Designing a minibinder for a SnoaL-like domain-containing protein

The binder covers a varied surface on its target, a SnoaL-like domain-containing protein: a helix bearing acidic and nonpolar side chains, loops with exposed backbone, and a pocket lined by strands. All structures and binding effects described here are inferred by computation rather than observed.

Target sequence: MLGLVLSTSPQRGPRVSLALEDRLAITELVSLHGHLVDDGCLDRLEELFTADVVYDLTDFGQEPLHGVAAIREAAWELGAANPVAHHVTNVVVTASADGQVHVRSKGLGIKADGSCGSVSYDDTVVRTADGWRISHRKLSPRRTPLSGKTKPA

The starting binder, a helical chain of 71 residues: MSIKELIKQLIREIYEEYEENPMDDIEDIRRMVERKLEEFAKKHGLTEEQVEELRNSPGYRSIVTLLYYGF

Modelled complex:
């Protein structure tokens, strides 16, 4: 006869788990990016990002953008070259042992001619007085199957 | 022409080149973008300071990602 024993993991760091409401809010946060940009609501980017966000484009050989104002200015300068749609999918929220909250997702950009491109987003999110915000976002290219990995020898 | 108009024109010319000659390799995209900046600087007689201002613009710093995916 096996007994059921409830076990708590002692010494878990604070904020290891997230409330369901926080997971939902964070999922909506990353989805809101596509809506705000596609609708041209660039005056509302502070609803997504901290003022000092790092937008890390280094996997594309370009230096990071620092601050939400730089992200906004990039979108204005890119103008009609921007994709017509951003779809954010595959959202997975993880709280690390140090209390940081991370979000992995995919970005699918649709161009005016119907062509598309894909990236992975790796986000750090923080709670502010006005809700959750992205404080660091790294984009990684997604055109290589399996990220180029081959079967181990 | 103002630096702001130069930035927008440079981005249009880079985008047009990419539309005519699409490429998937990030390094090929980066090389094309740099070549277009060099050609643009010669065409407009830009000083080294103006070239550096274009290179540091948020739009120029995101154009490789834009061409690959979007932003």

Each variant is compared with the parent sequence, meaning the best design so far. Changes always refer to binder residues.

Up, down or flat: how does I7A+I26M affect binding? Prediction: Down, by a lot. In the first helix, alanine keeps little of I7's contact with target E77. In the second, methionine still meets target F60 but loses P141. Thinner packing at either site may be responsible.

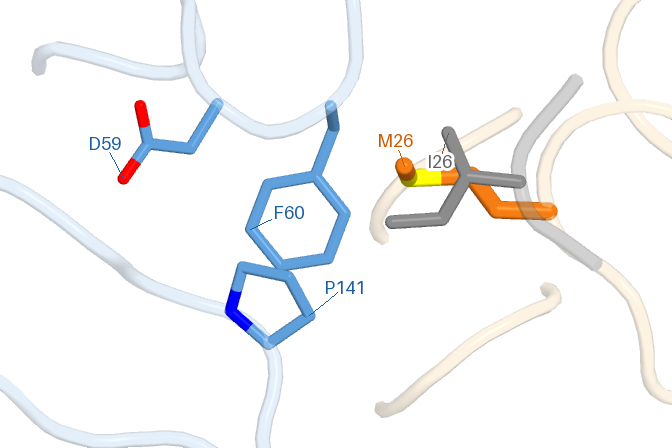
I26M near target D59, F60 and P141, with the old side chain gray, the new one orange and target residues blue. The close-ups each come from a single predicted structure, whose polar contacts are dashed; only those that persist from model to model count as bonds in the text.

True or false: Y60L+L67D would favor binding. Prediction: False; it would disfavor binding. Both changes lie in the fourth helix. D67 forms salt bridges with target K111 and R143, but binder positions 60, 61, 63 and 64 lose backbone hydrogen bonds to target Q62. The new charge pairs apparently cannot make up for a looser hold on that loop.

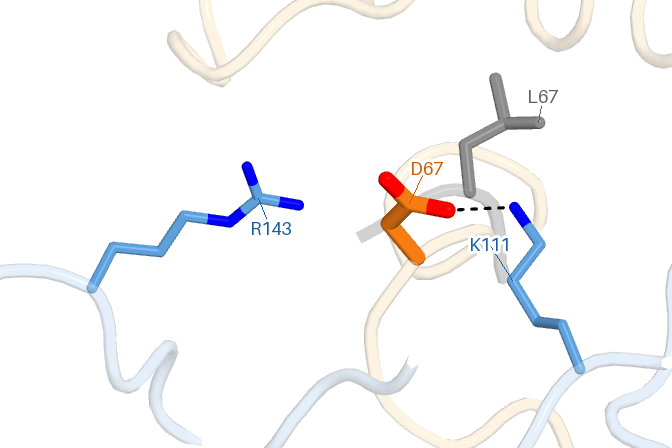
L67D beside target K111 and R143.

Is binding stronger or weaker with I11L+L66M? Prediction: Neither; about equal. In the first helix, L11 keeps target E77 but loses L78. In the fourth, M66 retains target L78 and A81 and also reaches N82 and P83. Both changes preserve nonpolar character, which may be why they are tolerated.

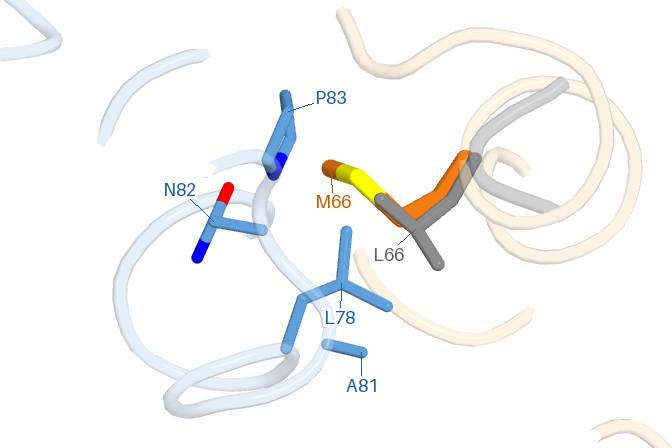
L66M among target L78, A81, N82 and P83.

Does the binder bind better with I7G+F71M? Prediction: No, worse. G7 has no side chain to rest against target E77. At the binder's tip, M71 keeps target Y55 and L78 but gives up the phenyl ring's contacts with target L65, I71 and A74. Either loss could matter.

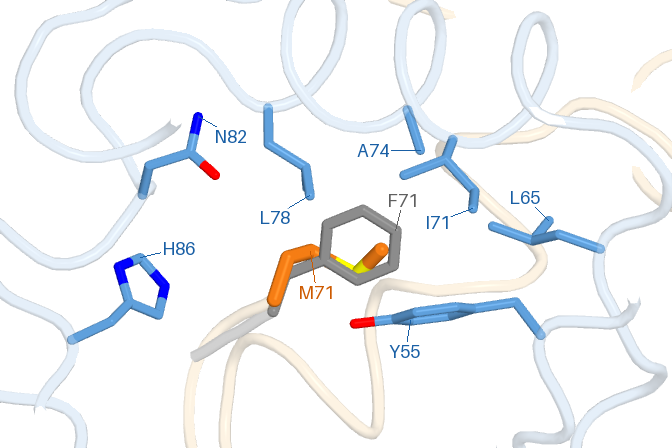
F71M with target Y55, L65, I71, A74 and L78.

Does Y15M+Y68F improve binding? Prediction: No, it stays about the same. M15, in the first helix, touches target A81 as tyrosine does. F68, in the fourth, loses hydrogen bonds to target R142 and R143 but keeps the same packing partners, suggesting that the ring matters more than its hydroxyl.

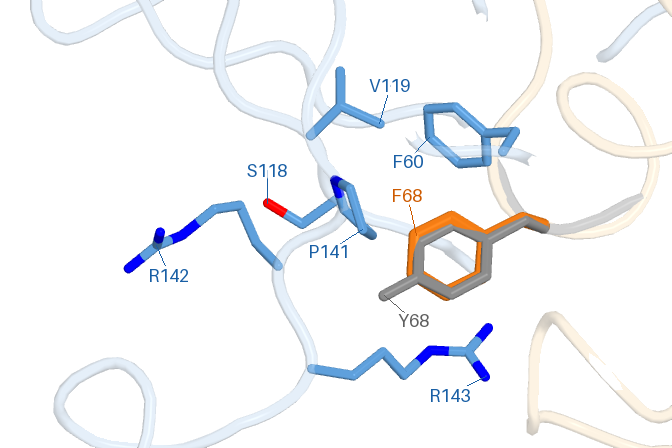
Y68F against target F60, V119, P141 and R143.

Would you expect D24S+R61F to help the binder engage the target? Prediction: No, it should hinder engagement severely. Serine removes the salt bridge from binder loop residue D24 to target R143. In the fourth helix, F61 still lies against target L65 but cannot donate arginine's hydrogen bond to the backbone of target P64. Binder Y68 also loses its hydrogen bonds to target R143, so the cost may be spread over several polar links.

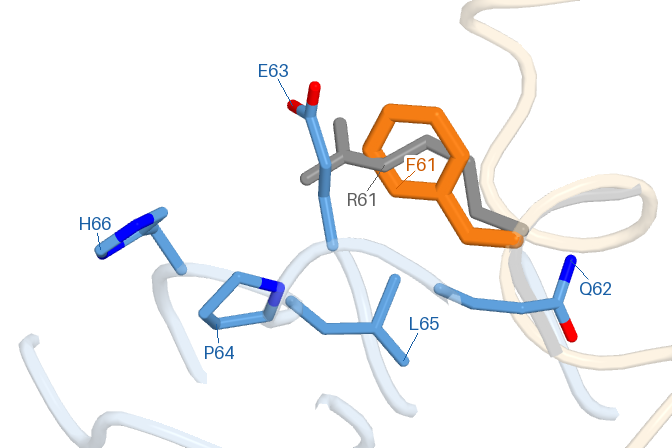
R61F alongside target Q62, E63, P64 and L65.

Does binding go up, go down or stay flat with I11R+G59Q? Prediction: Down, sharply. In the parent sequence, I11 rests on target E77 and L78, and the backbone of G59, in the fourth helix, bonds to that same glutamate. Long polar side chains might crowd this junction, but the variant cannot be placed reliably, so its contacts offer no explanation.

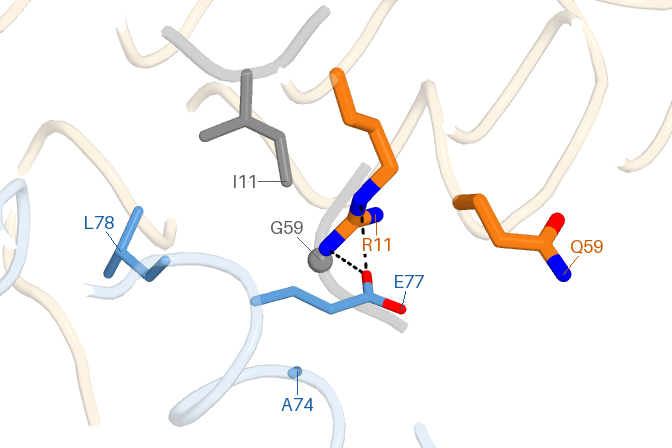
I11R+G59Q near target A74, E77 and L78.

True or false: Y60S+F71Y would favor binding. Prediction: False; it would weaken it. S60 preserves the backbone bond to target Q62. Binder Y71 gains a hydrogen bond to the backbone of target I71 but loses its bond to target Y55 and its contact with L65. A hydroxyl may sit awkwardly in this largely nonpolar patch, though removing the ring at binder position 60 could also be the cause.

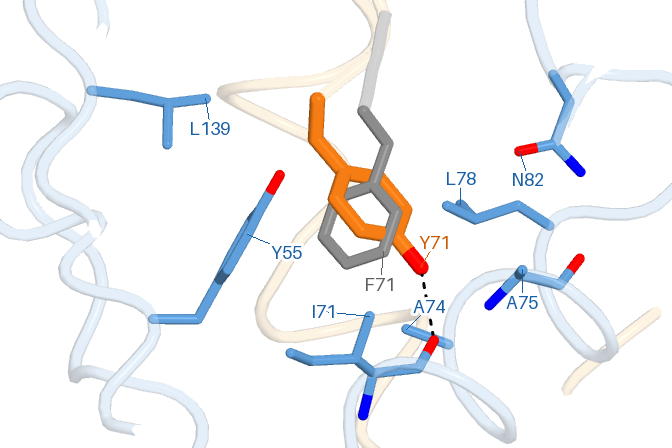
F71Y among target Y55, I71, A74 and L78.

Stronger or weaker: which describes binding with Y15H+Y69G? Prediction: Stronger. H15 keeps the contact with target A81. In the binder's tail, Y69 fills the strand pocket around target G107, V119 and Y121; glycine vacates it and makes a backbone-to-backbone hydrogen bond with target S118. Binder Y18, M23 and L67 gain hydrogen bonds to target R143. Glycine's flexibility may let the tail settle more comfortably, although neither change is tested alone. This variant becomes the parent sequence.

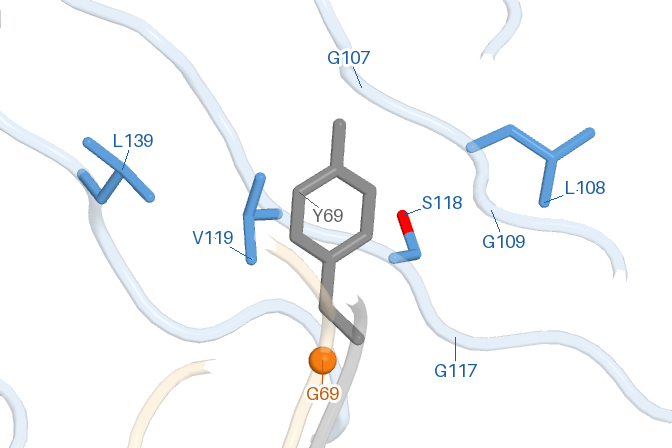
Y69G beside target G107, L108, G109, S118 and V119.

Does the binder bind better with I26K+R61L? Prediction: No, worse. K26 keeps target P141 but leaves F60, whose ring probably prefers a nonpolar neighbor. L61 still touches target L65 but lacks arginine's salt bridge with target E63 and hydrogen bonds to Q62 and P64. Nearby binder residues also release target Q62.

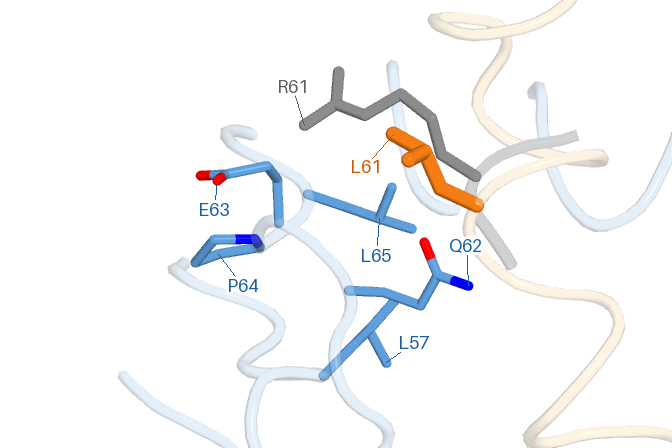
R61L with target L57, Q62, E63, P64 and L65.

Does M23F+F71L tighten binding? Prediction: No, it stays about the same. Binder loop position 23 bonds to target R143 through its backbone, which phenylalanine can do too. L71 trades the ring's packing around target L65 and L78 for contact with target L57 and an added backbone bond to Y121. The tip seems able to adapt.

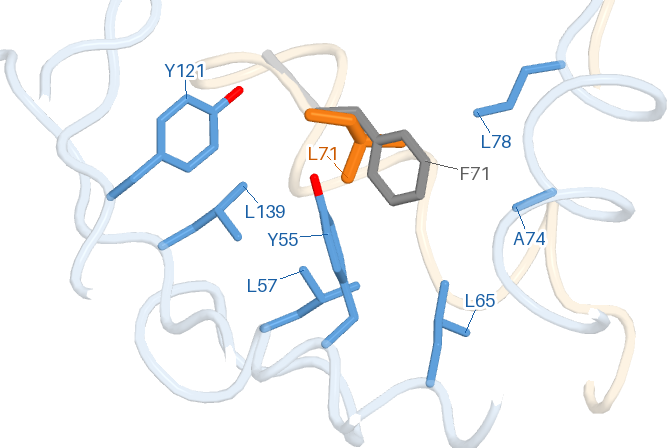
F71L among target Y55, L57, L65, L78 and Y121.

Would you expect Y18Q+Y60E to aid engagement? Prediction: No, it should hinder it greatly. In the parent sequence, first-helix Y18 hydrogen-bonds to target R143, and the backbone of Y60 to target Q62. Losing both rings might disturb the binder's own packing, but the variant's placement is too uncertain to reveal a cause.

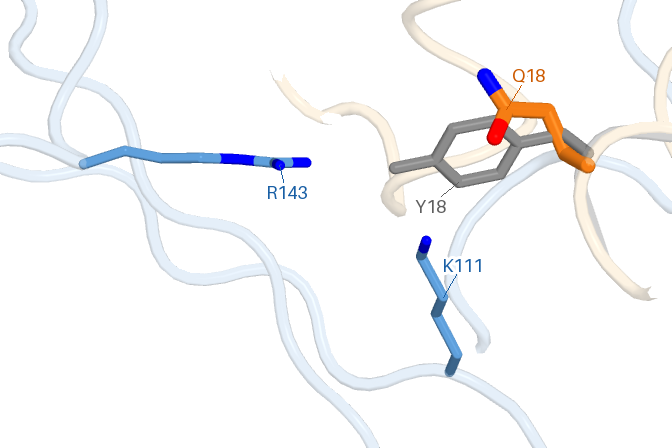
Y18Q near target K111 and R143, with the variant laid onto the earlier design's pose.

Up, down or flat: what does I11L+G59L do to binding? Prediction: Down, steeply. L59 touches target L78 but loses glycine's backbone bond to target E77. Binder positions 7, 11 and 15 all lose their packing on the target. Since I11L is tolerated in an earlier pairing, bulk at position 59 is the likelier cause, perhaps by wedging the first helix away.

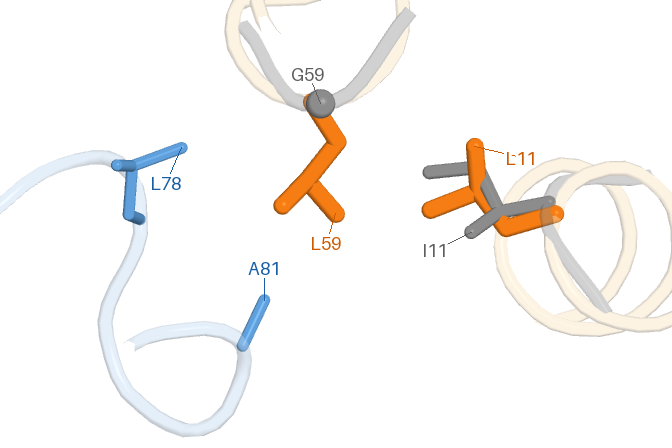
I11L+G59L near target L78 and A81, with the old binder laid onto the new pose.

True or false: I63L+F71H would favor binding. Prediction: False; binding would be essentially unaffected. In the fourth helix, L63 only grazes target L78, where isoleucine sits snugly. H71 leaves the patch around target Y55 for the strand pocket, meeting target G107, L108 and V119 and hydrogen-bonding to Y121. Gains and losses appear to balance.

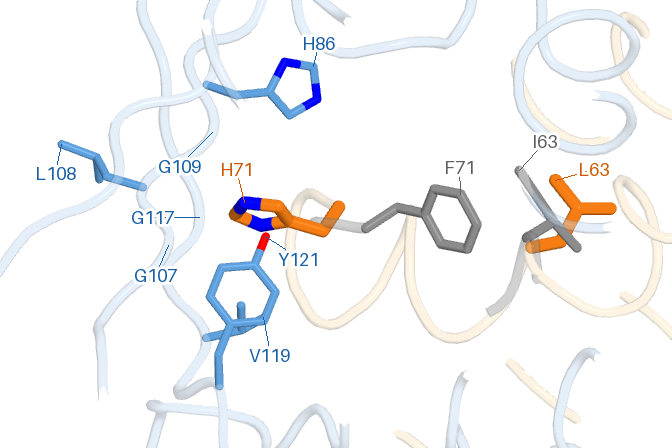
I63L+F71H with target H86, G107, L108, V119 and Y121.

Is binding stronger or weaker with I11D+G69L? Prediction: Much weaker. D11 replaces nonpolar packing with a negative charge beside target E77, where repulsion is likely. L69 lies against target G109, S118 and V119 but loses glycine's backbone bond to that serine. Both changes may contribute.

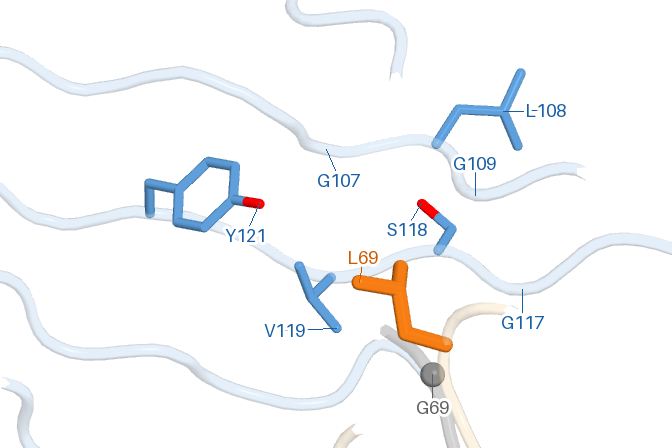
G69L against target G109, S118, V119 and Y121.

Does the binder bind better with I63L+L66Y? Prediction: Yes, better. L63 again only brushes target L78, while Y66 keeps that residue and exchanges target A81 for P83, a proline well suited to meeting an aromatic ring. Binder F71 now occupies the strand pocket, and H15 reaches target A80, although D24 loses its salt bridge. The earlier neutral pairing of I63L points toward Y66 as the source of the gain, without isolating it. Both changes join the parent sequence.

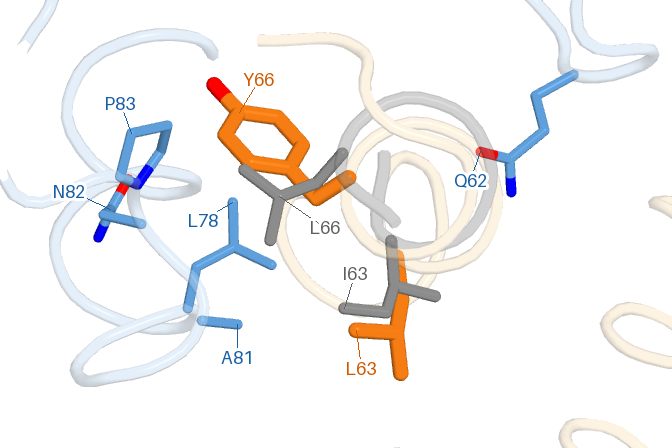
I63L+L66Y beside target Q62, L78, A81 and P83.

Does R61E+F71M improve binding? Prediction: No, it binds worse. E61 keeps its backbone bond to target Q62 but loses P64 and L65, and brings negative charge to a loop that is already acidic. M71 stays in the pocket but loses target P83 and the backbone bonds to Y55 and Y121. Either set of losses could explain the decline.

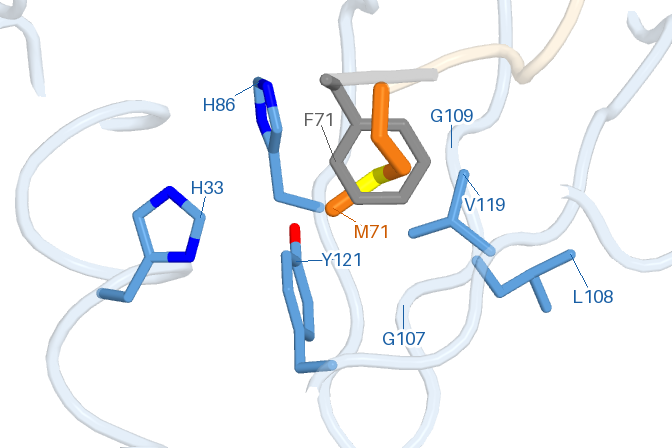
F71M among target H33, H86, G107, V119 and Y121.

The best design overall carries Y15H+I63L+L66Y+Y69G. It is predicted to bind far better than the starting binder, and its interface is modelled with confidence.

Final sequence: MSIKELIKQLIREIHEEYEENPMDDIEDIRRMVERKLEEFAKKHGLTEEQVEELRNSPGYRSLVTYLYGGF

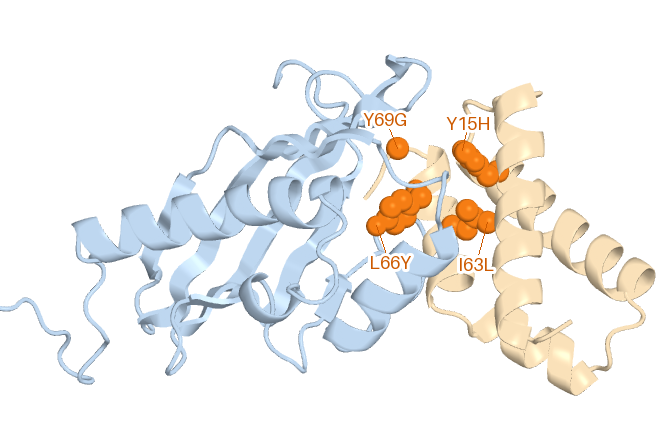
The final complex, with the target pale blue, the binder pale orange and side chains that differ from the start as orange spheres.

The predictions favor an interface carried by the binder's fourth helix and tail. Along that helix, they favor glycine at 59, close to target E77; arginine at 61, reaching the backbone of target P64; tyrosine at 66, against target L78 and P83; and an aromatic ring at 68, beside target F60, P141 and R143. Binder P58 rests on the target helix, while V64 and T65 hold target Q62. In the tail, the favored arrangement has glycine at 69 and phenylalanine at 71 in the strand pocket, though leucine and histidine at 71 are tolerated in an earlier parent sequence. Sizable nonpolar side chains at binder positions 7, 11 and 26 support the edges, along with H15 near target A81 and D24 near target R143.

The predictions disfavor variants that shrink binder position 7, put charge at 11 or 26, add bulk at 59, or replace Y60 or R61, as well as those with methionine or tyrosine at 71. Because every variant pairs two changes, each of these single-position preferences remains an inference.